The target is TusB, a sulfur relay protein from Vibrio.

Target sequence: MLHIIKNETGFKHAQCYLNLHDAIILTQDASYLAGMPLFSEKDNVFVLSEDLQARGLSVESSNNLQVIDFKGFVELTETHENSITWE

The starting binder is a 93-residue minibinder: QPRPYFDFAPVFLKEIDDNLEYVYNAVTDEETREIIERALEVFRRREKRFWSRLRRLPQSRREERAAAMRAAEQQAQVYLDILRRILQRLRRR

This is the structural model for those sequences.
Amino acid sequence: MLHIIKNETGFKHAQCYLNLHDAIILTQDASYLAGMPLFSEKDNVFVLSEDLQARGLSVESSNNLQVIDFKGFVELTETHENSITWE
Amino acid sequence: QPRPYFDFAPVFLKEIDDNLEYVYNAVTDEETREIIERALEVFRRREKRFWSRLRRLPQSRREERAAAMRAAEQQAQVYLDILRRILQRLRRR
Repeated sequence: MLHIIKNETGFKHAQCYLNLHDAIILTQDASYLAGMPLFSEKDNVFVLSEDLQARGLSVESSNNLQVIDFKGFVELTETHENSITWE
Repeated sequence: QPRPYFDFAPVFLKEIDDNLEYVYNAVTDEETREIIERALEVFRRREKRFWSRLRRLPQSRREERAAAMRAAEQQAQVYLDILRRILQRLRRR
């Protein structure tokens, strides 16, 4: 399952539906969450570089968080059978 | 001739179709063109897979067929949203 998170409210709604191996992509205002330690135990967390740049945020890719572009976003949608958008 | 693509997302698909030639002609950035082409390819592949799956379901399974159609529309809206965001970026430039 791919969870597309658009803001903090969307993240709160999605939390009880997150399975351990589900993928999470932080988009739009949810990009502010990328710098927080909320995802330290997850290994399939992504953030959209365009949304970081639009907000003046600087986040580096790590073991727990990958910065990807729209090409990477499309690839995530291809590798997961279902996607859910949360806001 | 109607295609499943037009059956599931008529409003968003019409917007993209109306702008598709503009997007291809206006895109001079190889990276952006590659992203658009990839998104369209993935969407077309999922549409083909959807029709193959739906063709195998008996007409008597109305709820199962309706759920499959809703899931396909939700997936189509993901790709349309990506394309819309790319188009908005081009308009800013």

The site on TusB includes a helix bearing Phe70, Phe73, Val74, Thr77 and Glu78, the following loop with His80 and Glu81, and neighbouring strands. The binder faces it with helices 2 and 3.

All structures and all gains, losses and neutral outcomes here are computed, not measured. Each variant is made from and compared with the working design, the best so far. Substitutions always refer to the binder.

## Variant 1: Arg85Gly

What happens when Arg85Gly removes a long, charged side chain from helix 3?

Result: The variant is a better predicted binder and becomes the working design. Arg85 pairs with target Asp51 and rests on Phe70, which glycine only grazes. Binder Asp81, however, gains a salt bridge to target Lys6, so shedding bulk may let the helix settle more favourably.

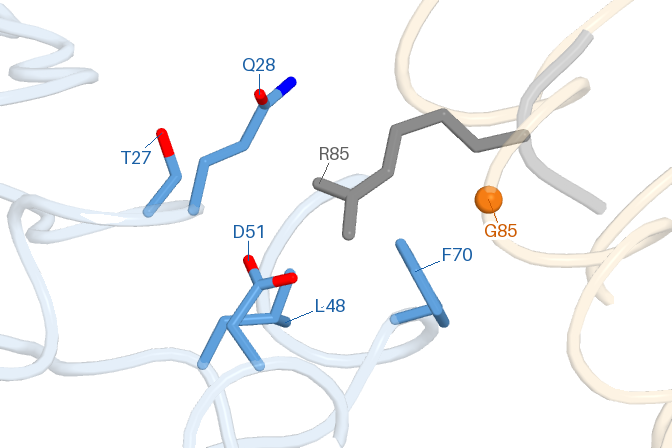
Arg85Gly, with the old side chain gray, the new residue orange, and target residues including Asp51 and Phe70 blue. These views use one predicted model apiece and draw its polar contacts as dashes; some don't hold up in repeat predictions, and the text doesn't count them.

## Variant 2: Ile82Val

How does Ile82Val, which trims one carbon from a helix 3 side chain, fare?

Result: It is a large predicted loss and is dropped. Ile82 sits against target Phe73 and Val74, and with valine the binder cannot be placed reliably. This hydrophobic patch probably needs the longer reach of isoleucine.

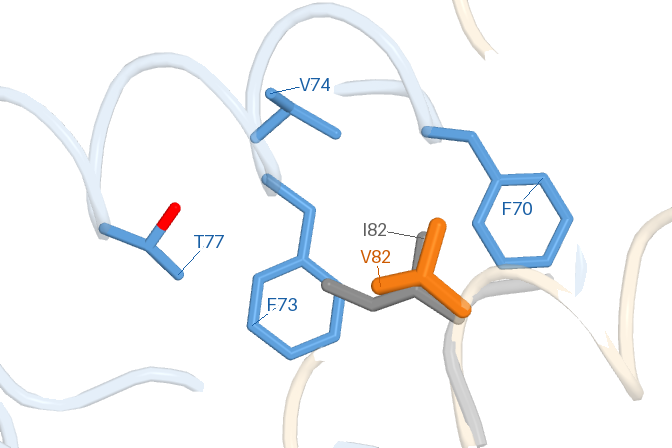
Ile82Val beside target Phe73 and Val74.

## Variant 3: Gln75Asn

Does shortening an amide side chain in helix 3, through Gln75Asn, matter?

Result: Predicted binding is about the same, and the working design stays. The hydrogen bond from Gln75 to target Ser83 disappears with no steady replacement, suggesting that it contributes little.

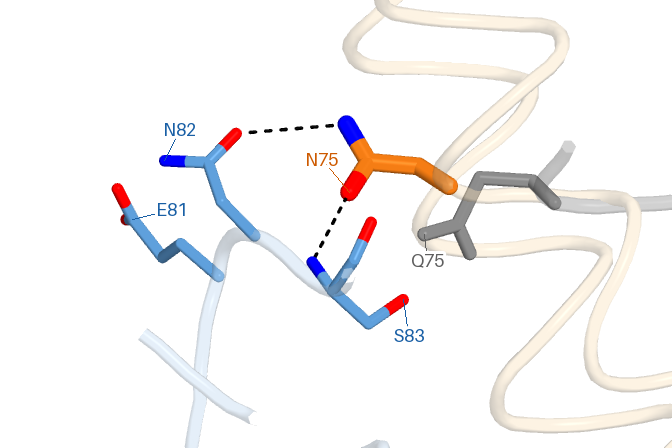
Gln75Asn near target Glu81, Asn82 and Ser83.

## Variant 4: Val42Ile, Gln75Asn, Arg89Tyr

What if Val42Ile in helix 2 joins Gln75Asn and Arg89Tyr in helix 3?

Result: The trio comes out ahead in the prediction, and all are carried forward. Binder position 42 still lies against target Glu78 and position 89 against Glu50, while position 75 again loses its bond to Ser83. Since Gln75Asn alone is neutral, fuller packing by isoleucine or tyrosine is a plausible cause, but neither is tested separately.

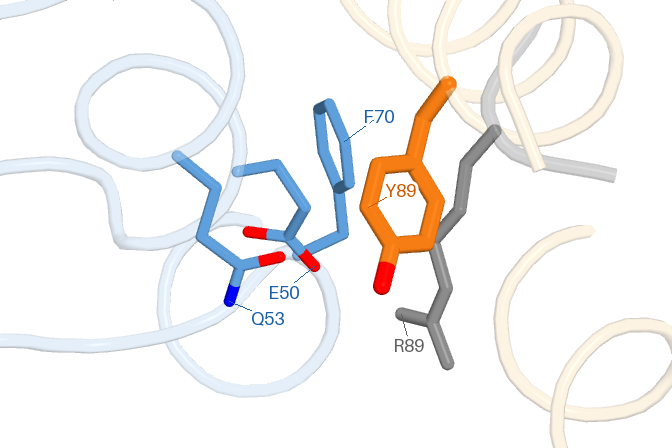
Arg89Tyr with target Glu50, Gln53 and Phe70.

## Variant 5: Ala39Leu

What does Ala39Leu, a larger hydrophobic residue in helix 2, do?

Result: It is predicted to impair binding greatly and is not kept. Both residues touch target Val74. Binder Arg38 gains a salt bridge to target Glu75, but Arg46, Arg49 and Tyr79 lose polar links to target Glu78, Glu81 and Thr77, respectively. In this design, the added bulk may disturb the neighbouring interface.

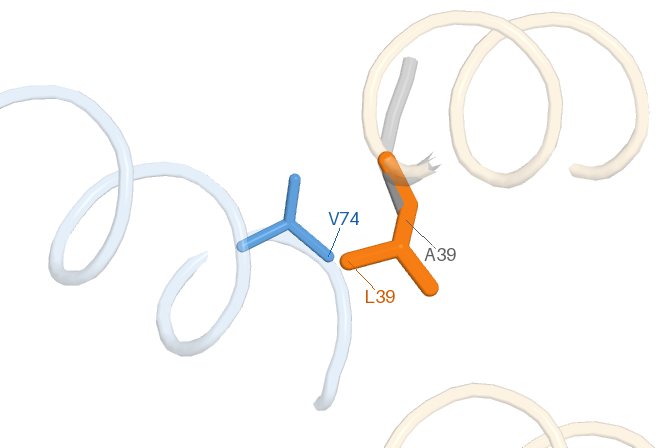
Ala39Leu beside target Val74.

## Variant 6: Gln74His, Ile82Trp

How does helix 3 respond to the rings introduced by Gln74His and Ile82Trp?

Result: This is a far poorer predicted binder, so both are discarded. Gln74 ordinarily contacts target Ile84, and Ile82 meets Phe73 and Val74, but the variant yields no dependable complex. Tryptophan may be too large for that patch, though the histidine could also contribute.

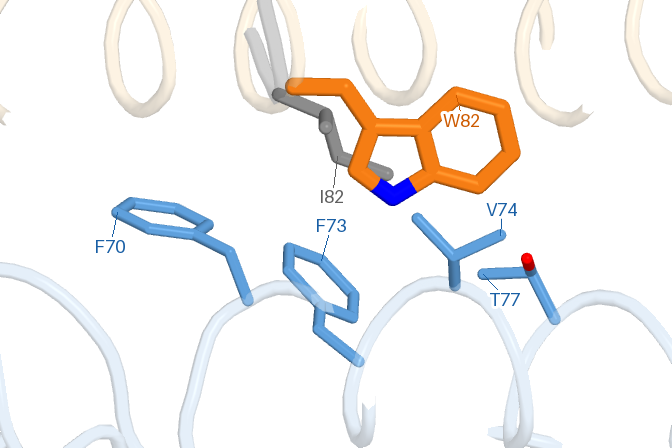
Ile82Trp with target Phe70, Phe73, Val74 and Thr77.

## Variant 7: Thr32Leu, Ile82Val

What comes of pairing Thr32Leu in helix 2 with Ile82Val?

Result: The pair falls far behind in the prediction and is dropped. Leu32 only brushes target Phe70, where threonine has no steady contact. Val82 keeps target Phe73 but loses Val74. Despite new contacts elsewhere, valine is the likely liability, given its effect alone.

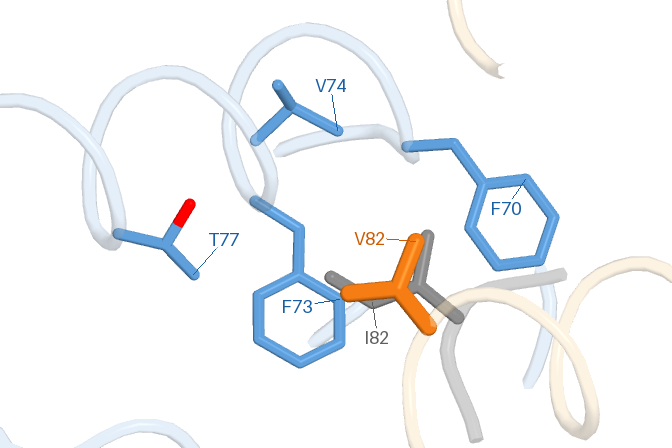
Ile82Val among target Phe70, Phe73 and Val74.

## Variant 8: Arg46Lys

Does it matter which positive residue helix 2 carries, as tested by Arg46Lys?

Result: Lysine is predicted to improve binding and enters the working design. Arginine hydrogen-bonds to the backbone of target Thr77 and Glu78, whereas lysine reaches that of Thr77, His80 and Glu81. Its compact ammonium group may better fit the carbonyl oxygens exposed where the target helix ends.

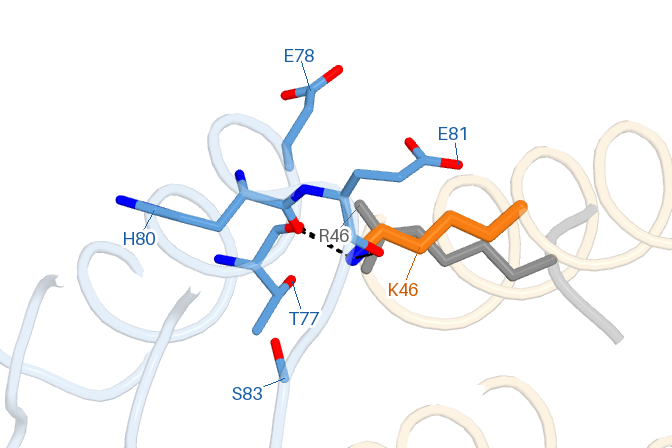
Arg46Lys with target Thr77, Glu78, His80 and Glu81.

## Variant 9: Ile35Met, Ala39Tyr

What follows from Ile35Met and Ala39Tyr, a turn apart on helix 2?

Result: The variant is predicted to bind much worse, and neither substitution is kept. In the working design, Ile35 lies on target Phe70 and Lys71, and Ala39 on Val74. The variant's placement is uncertain, so crowding by tyrosine is only a possible explanation.

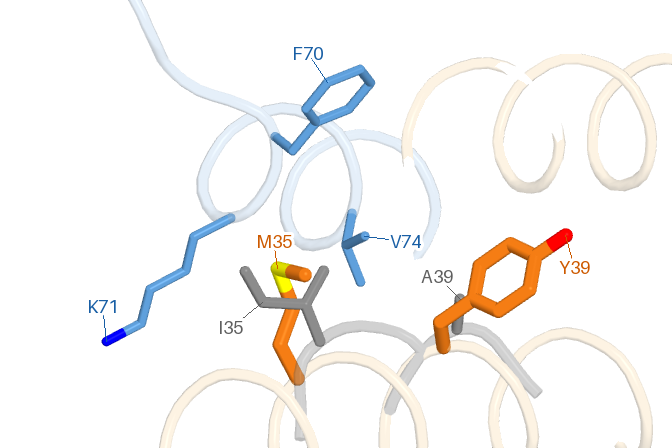
Ile35Met and Ala39Tyr near target Phe70, Lys71 and Val74.

## Variant 10: Ala39Phe, Lys46Ser, Arg92Lys

How do Ala39Phe and Lys46Ser in helix 2 combine with Arg92Lys in helix 3?

Result: They bring a large predicted loss and are set aside. No reliable binding arrangement emerges. Phenylalanine may crowd target Val74, serine is probably too short for lysine's backbone bonds, and Arg92's contact with target Ala54 may change. These effects cannot be separated.

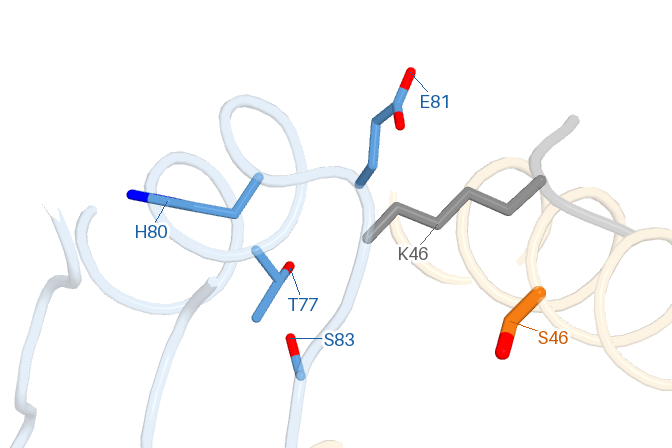
Lys46Ser with target Thr77, His80 and Glu81.

## Variant 11: Gln88Arg

What is the effect of adding positive charge to helix 3 with Gln88Arg?

Result: The prediction is essentially unchanged, and Gln88 stays. Either side chain merely skims target Gln28, so the charge apparently finds no useful partner.

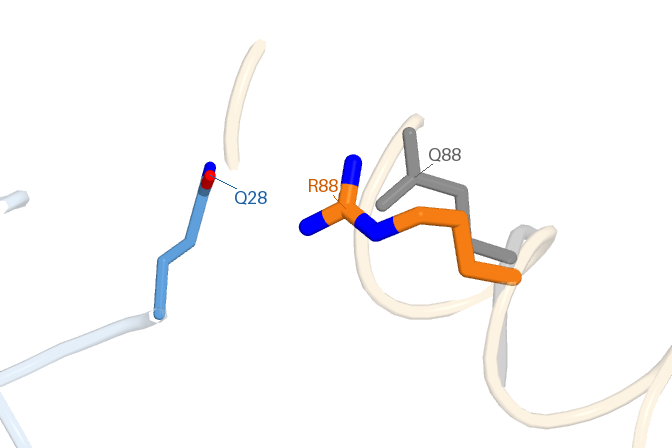
Gln88Arg beside target Gln28.

## Variant 12: Ala39Val

How does a small branched residue, introduced by Ala39Val, fare in helix 2?

Result: The variant is a poorer predicted binder, so alanine remains. Valine keeps the contact with target Val74, and binder Tyr79 gains a hydrogen bond to the backbone of target Thr77. These contacts do not explain the loss, though valine's low helix propensity might.

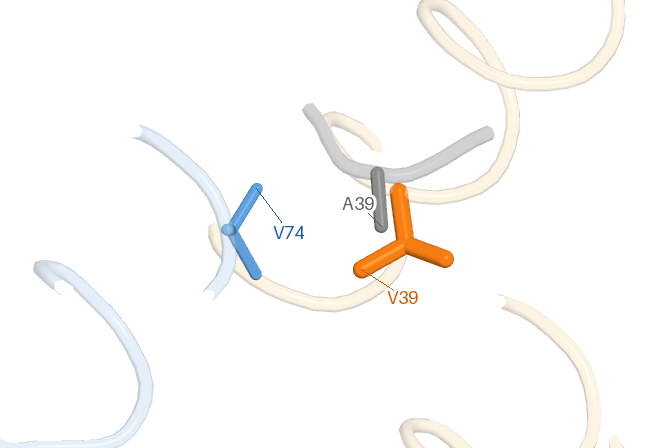
Ala39Val next to target Val74.

## Variant 13: Arg38Gly, Ile86Tyr, Tyr89Asn

What happens with Arg38Gly in helix 2 plus Ile86Tyr and Tyr89Asn in helix 3?

Result: The combination comes out far behind in the prediction and is rejected. Glycine forfeits Arg38's contact with target Val74 and its salt bridge to Glu78. Binder positions 86 and 89 both leave target Phe70, now touching Glu50 and Ala54, respectively. The binder shifts, and its Lys46 and Arg49 lose hold of target Glu81. No single substitution can be blamed.

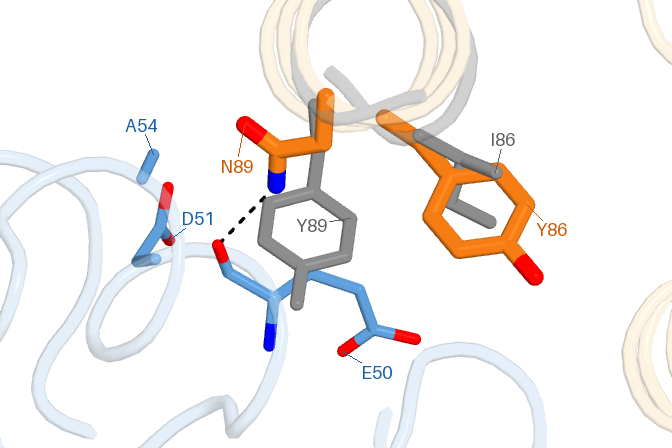
Tyr89Asn and Ile86Tyr near target Glu50, Asp51 and Ala54, with the old binder laid onto the new pose.

## Variant 14: Ile82Val

How does Ile82Val alone behave in the present working design?

Result: It is predicted to bind worse, and isoleucine is retained. Valine again touches target Phe73 but not Val74, supporting the idea that this position needs to span both.

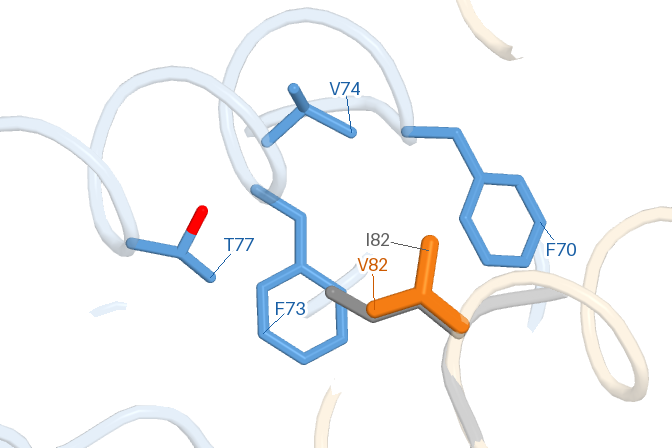
Ile82Val with target Phe73, Val74 and Thr77.

## Variant 15: Arg92Tyr

What does Arg92Tyr do at the end of helix 3?

Result: Predicted binding stays about level, and the substitution is not adopted. Tyrosine keeps arginine's contact with target Ala54, leans on Gln53 and bonds to its backbone. Binder Tyr79 meanwhile loses target Thr77, so gains and losses may cancel.

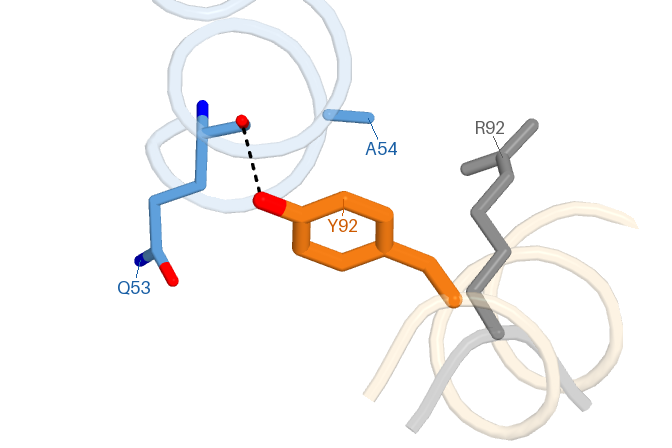
Arg92Tyr beside target Gln53 and Ala54.

## Variant 16: Ala39Leu, Arg84Glu

What if Ala39Leu comes with Arg84Glu, a charge reversal in helix 3?

Result: The pair gives a predicted gain, and both join the working design. Arg84 has no steady partner, but Glu84 forms a salt bridge with target Lys6. Leu39 stays on target Val74. Binder Arg38, Gln74 and Gln77 gain contacts with target Glu75, Ser83 and Thr85, respectively, while Lys46 and Tyr79 give up some of theirs.

Ala39Leu alone is a large predicted loss in an earlier design, so the new charge pair is a plausible source of the gain. Still, Arg84Glu is never tested alone, and leucine may behave differently alongside Lys46.

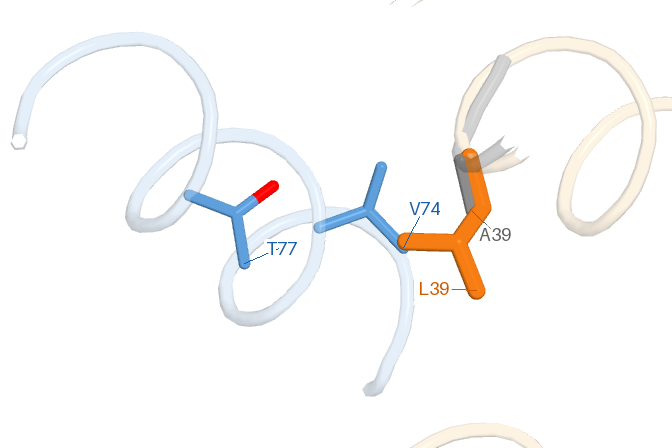
Ala39Leu with target Val74 and Thr77.

## Variant 17: Leu54Phe

Does Leu54Phe, farther along helix 2, make a difference?

Result: It is predicted to impair binding and is dropped. Neither residue steadily touches the target, yet binder Ile35 loses target Phe70, and Gln74 and Asn75 lose hydrogen bonds to target Ser83. The effect is presumably indirect, perhaps through the binder's own packing.

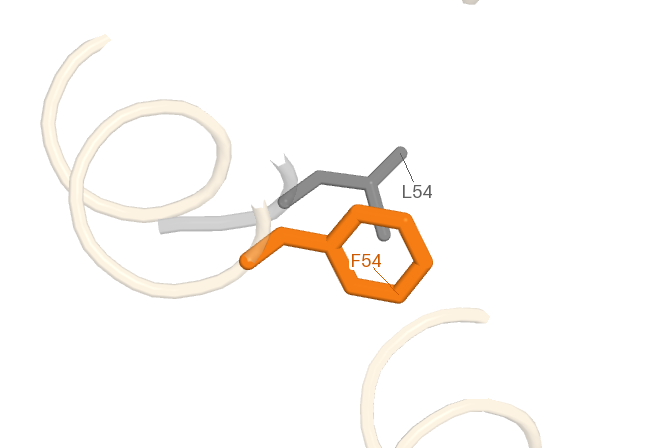
Leu54Phe, with no target residue close enough to be drawn.

## Variant 18: Val78Gln

What results when Val78Gln makes a hydrophobic position in helix 3 polar?

Result: The variant is a much poorer predicted binder, and valine stays. Val78 nestles among target Ile4, Phe73 and Thr77. Glutamine keeps Ile4 but trades the others for hydrogen bonding to Ser83, while binder Gln74 loses target Ser83 and Ile84. The new bonds apparently cannot repay the lost hydrophobic fit.

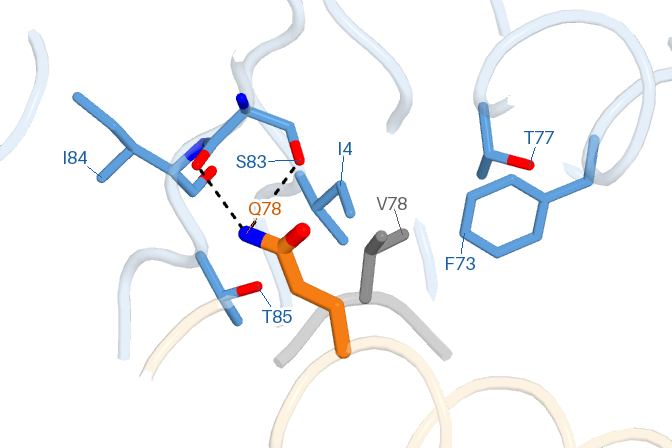
Val78Gln among target Ile4, Phe73, Thr77 and Ser83.

## What does this target want from a binder?

The best design overall is variant 16, a far better predicted binder than the start, with a confidently modelled interface. It carries Ala39Leu, Val42Ile, Arg46Lys, Gln75Asn, Arg84Glu, Arg85Gly and Arg89Tyr.

Final sequence: QPRPYFDFAPVFLKEIDDNLEYVYNAVTDEETREIIERLLEIFRRKEKRFWSRLRRLPQSRREERAAAMRAAEQNAQVYLDILEGILQYLRRR

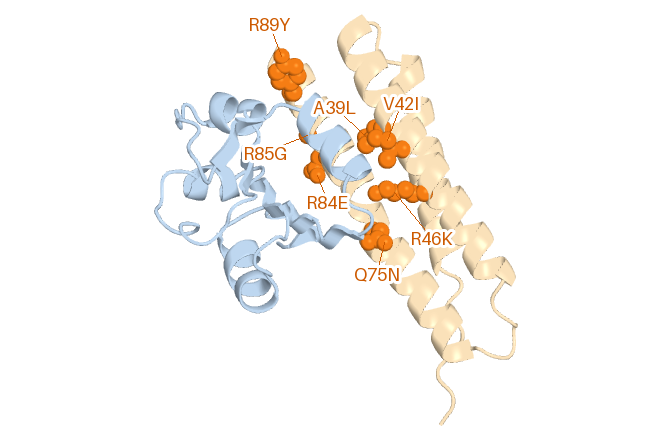
The whole final complex, with the target pale blue, the binder pale orange and side chains that differ from the start as orange spheres.

The predictions favor a closely fitted hydrophobic centre. Binder Val78 and Ile82 cover target Ile4, Phe73, Val74 and Thr77. Binder Ile35, Ile86 and Tyr89 surround target Phe70, while Leu39 and Ile42 meet Val74.

Around that centre, they favor complementary charges. On helix 2, Arg38, Arg45 and Arg49 face the target's Glu75, Glu78 and Glu81, and lysine at 46 suits the exposed target backbone. On helix 3, Asp81 and Glu84 pair with target Lys6, and glycine is preferred to arginine at 85. The substitutions tried alone at binder positions 75, 88 and 92 make little difference.

The predictions argue against shortening binder Ile82, putting glutamine at 78 or phenylalanine at 54, and removing Arg38 together with the packing around target Phe70. Aromatic residues at 39 or 82 appear only in combinations with large predicted losses. Extra bulk at 39 calls for particular care, since even leucine is favored only in the design that also carries Glu84 and Lys46.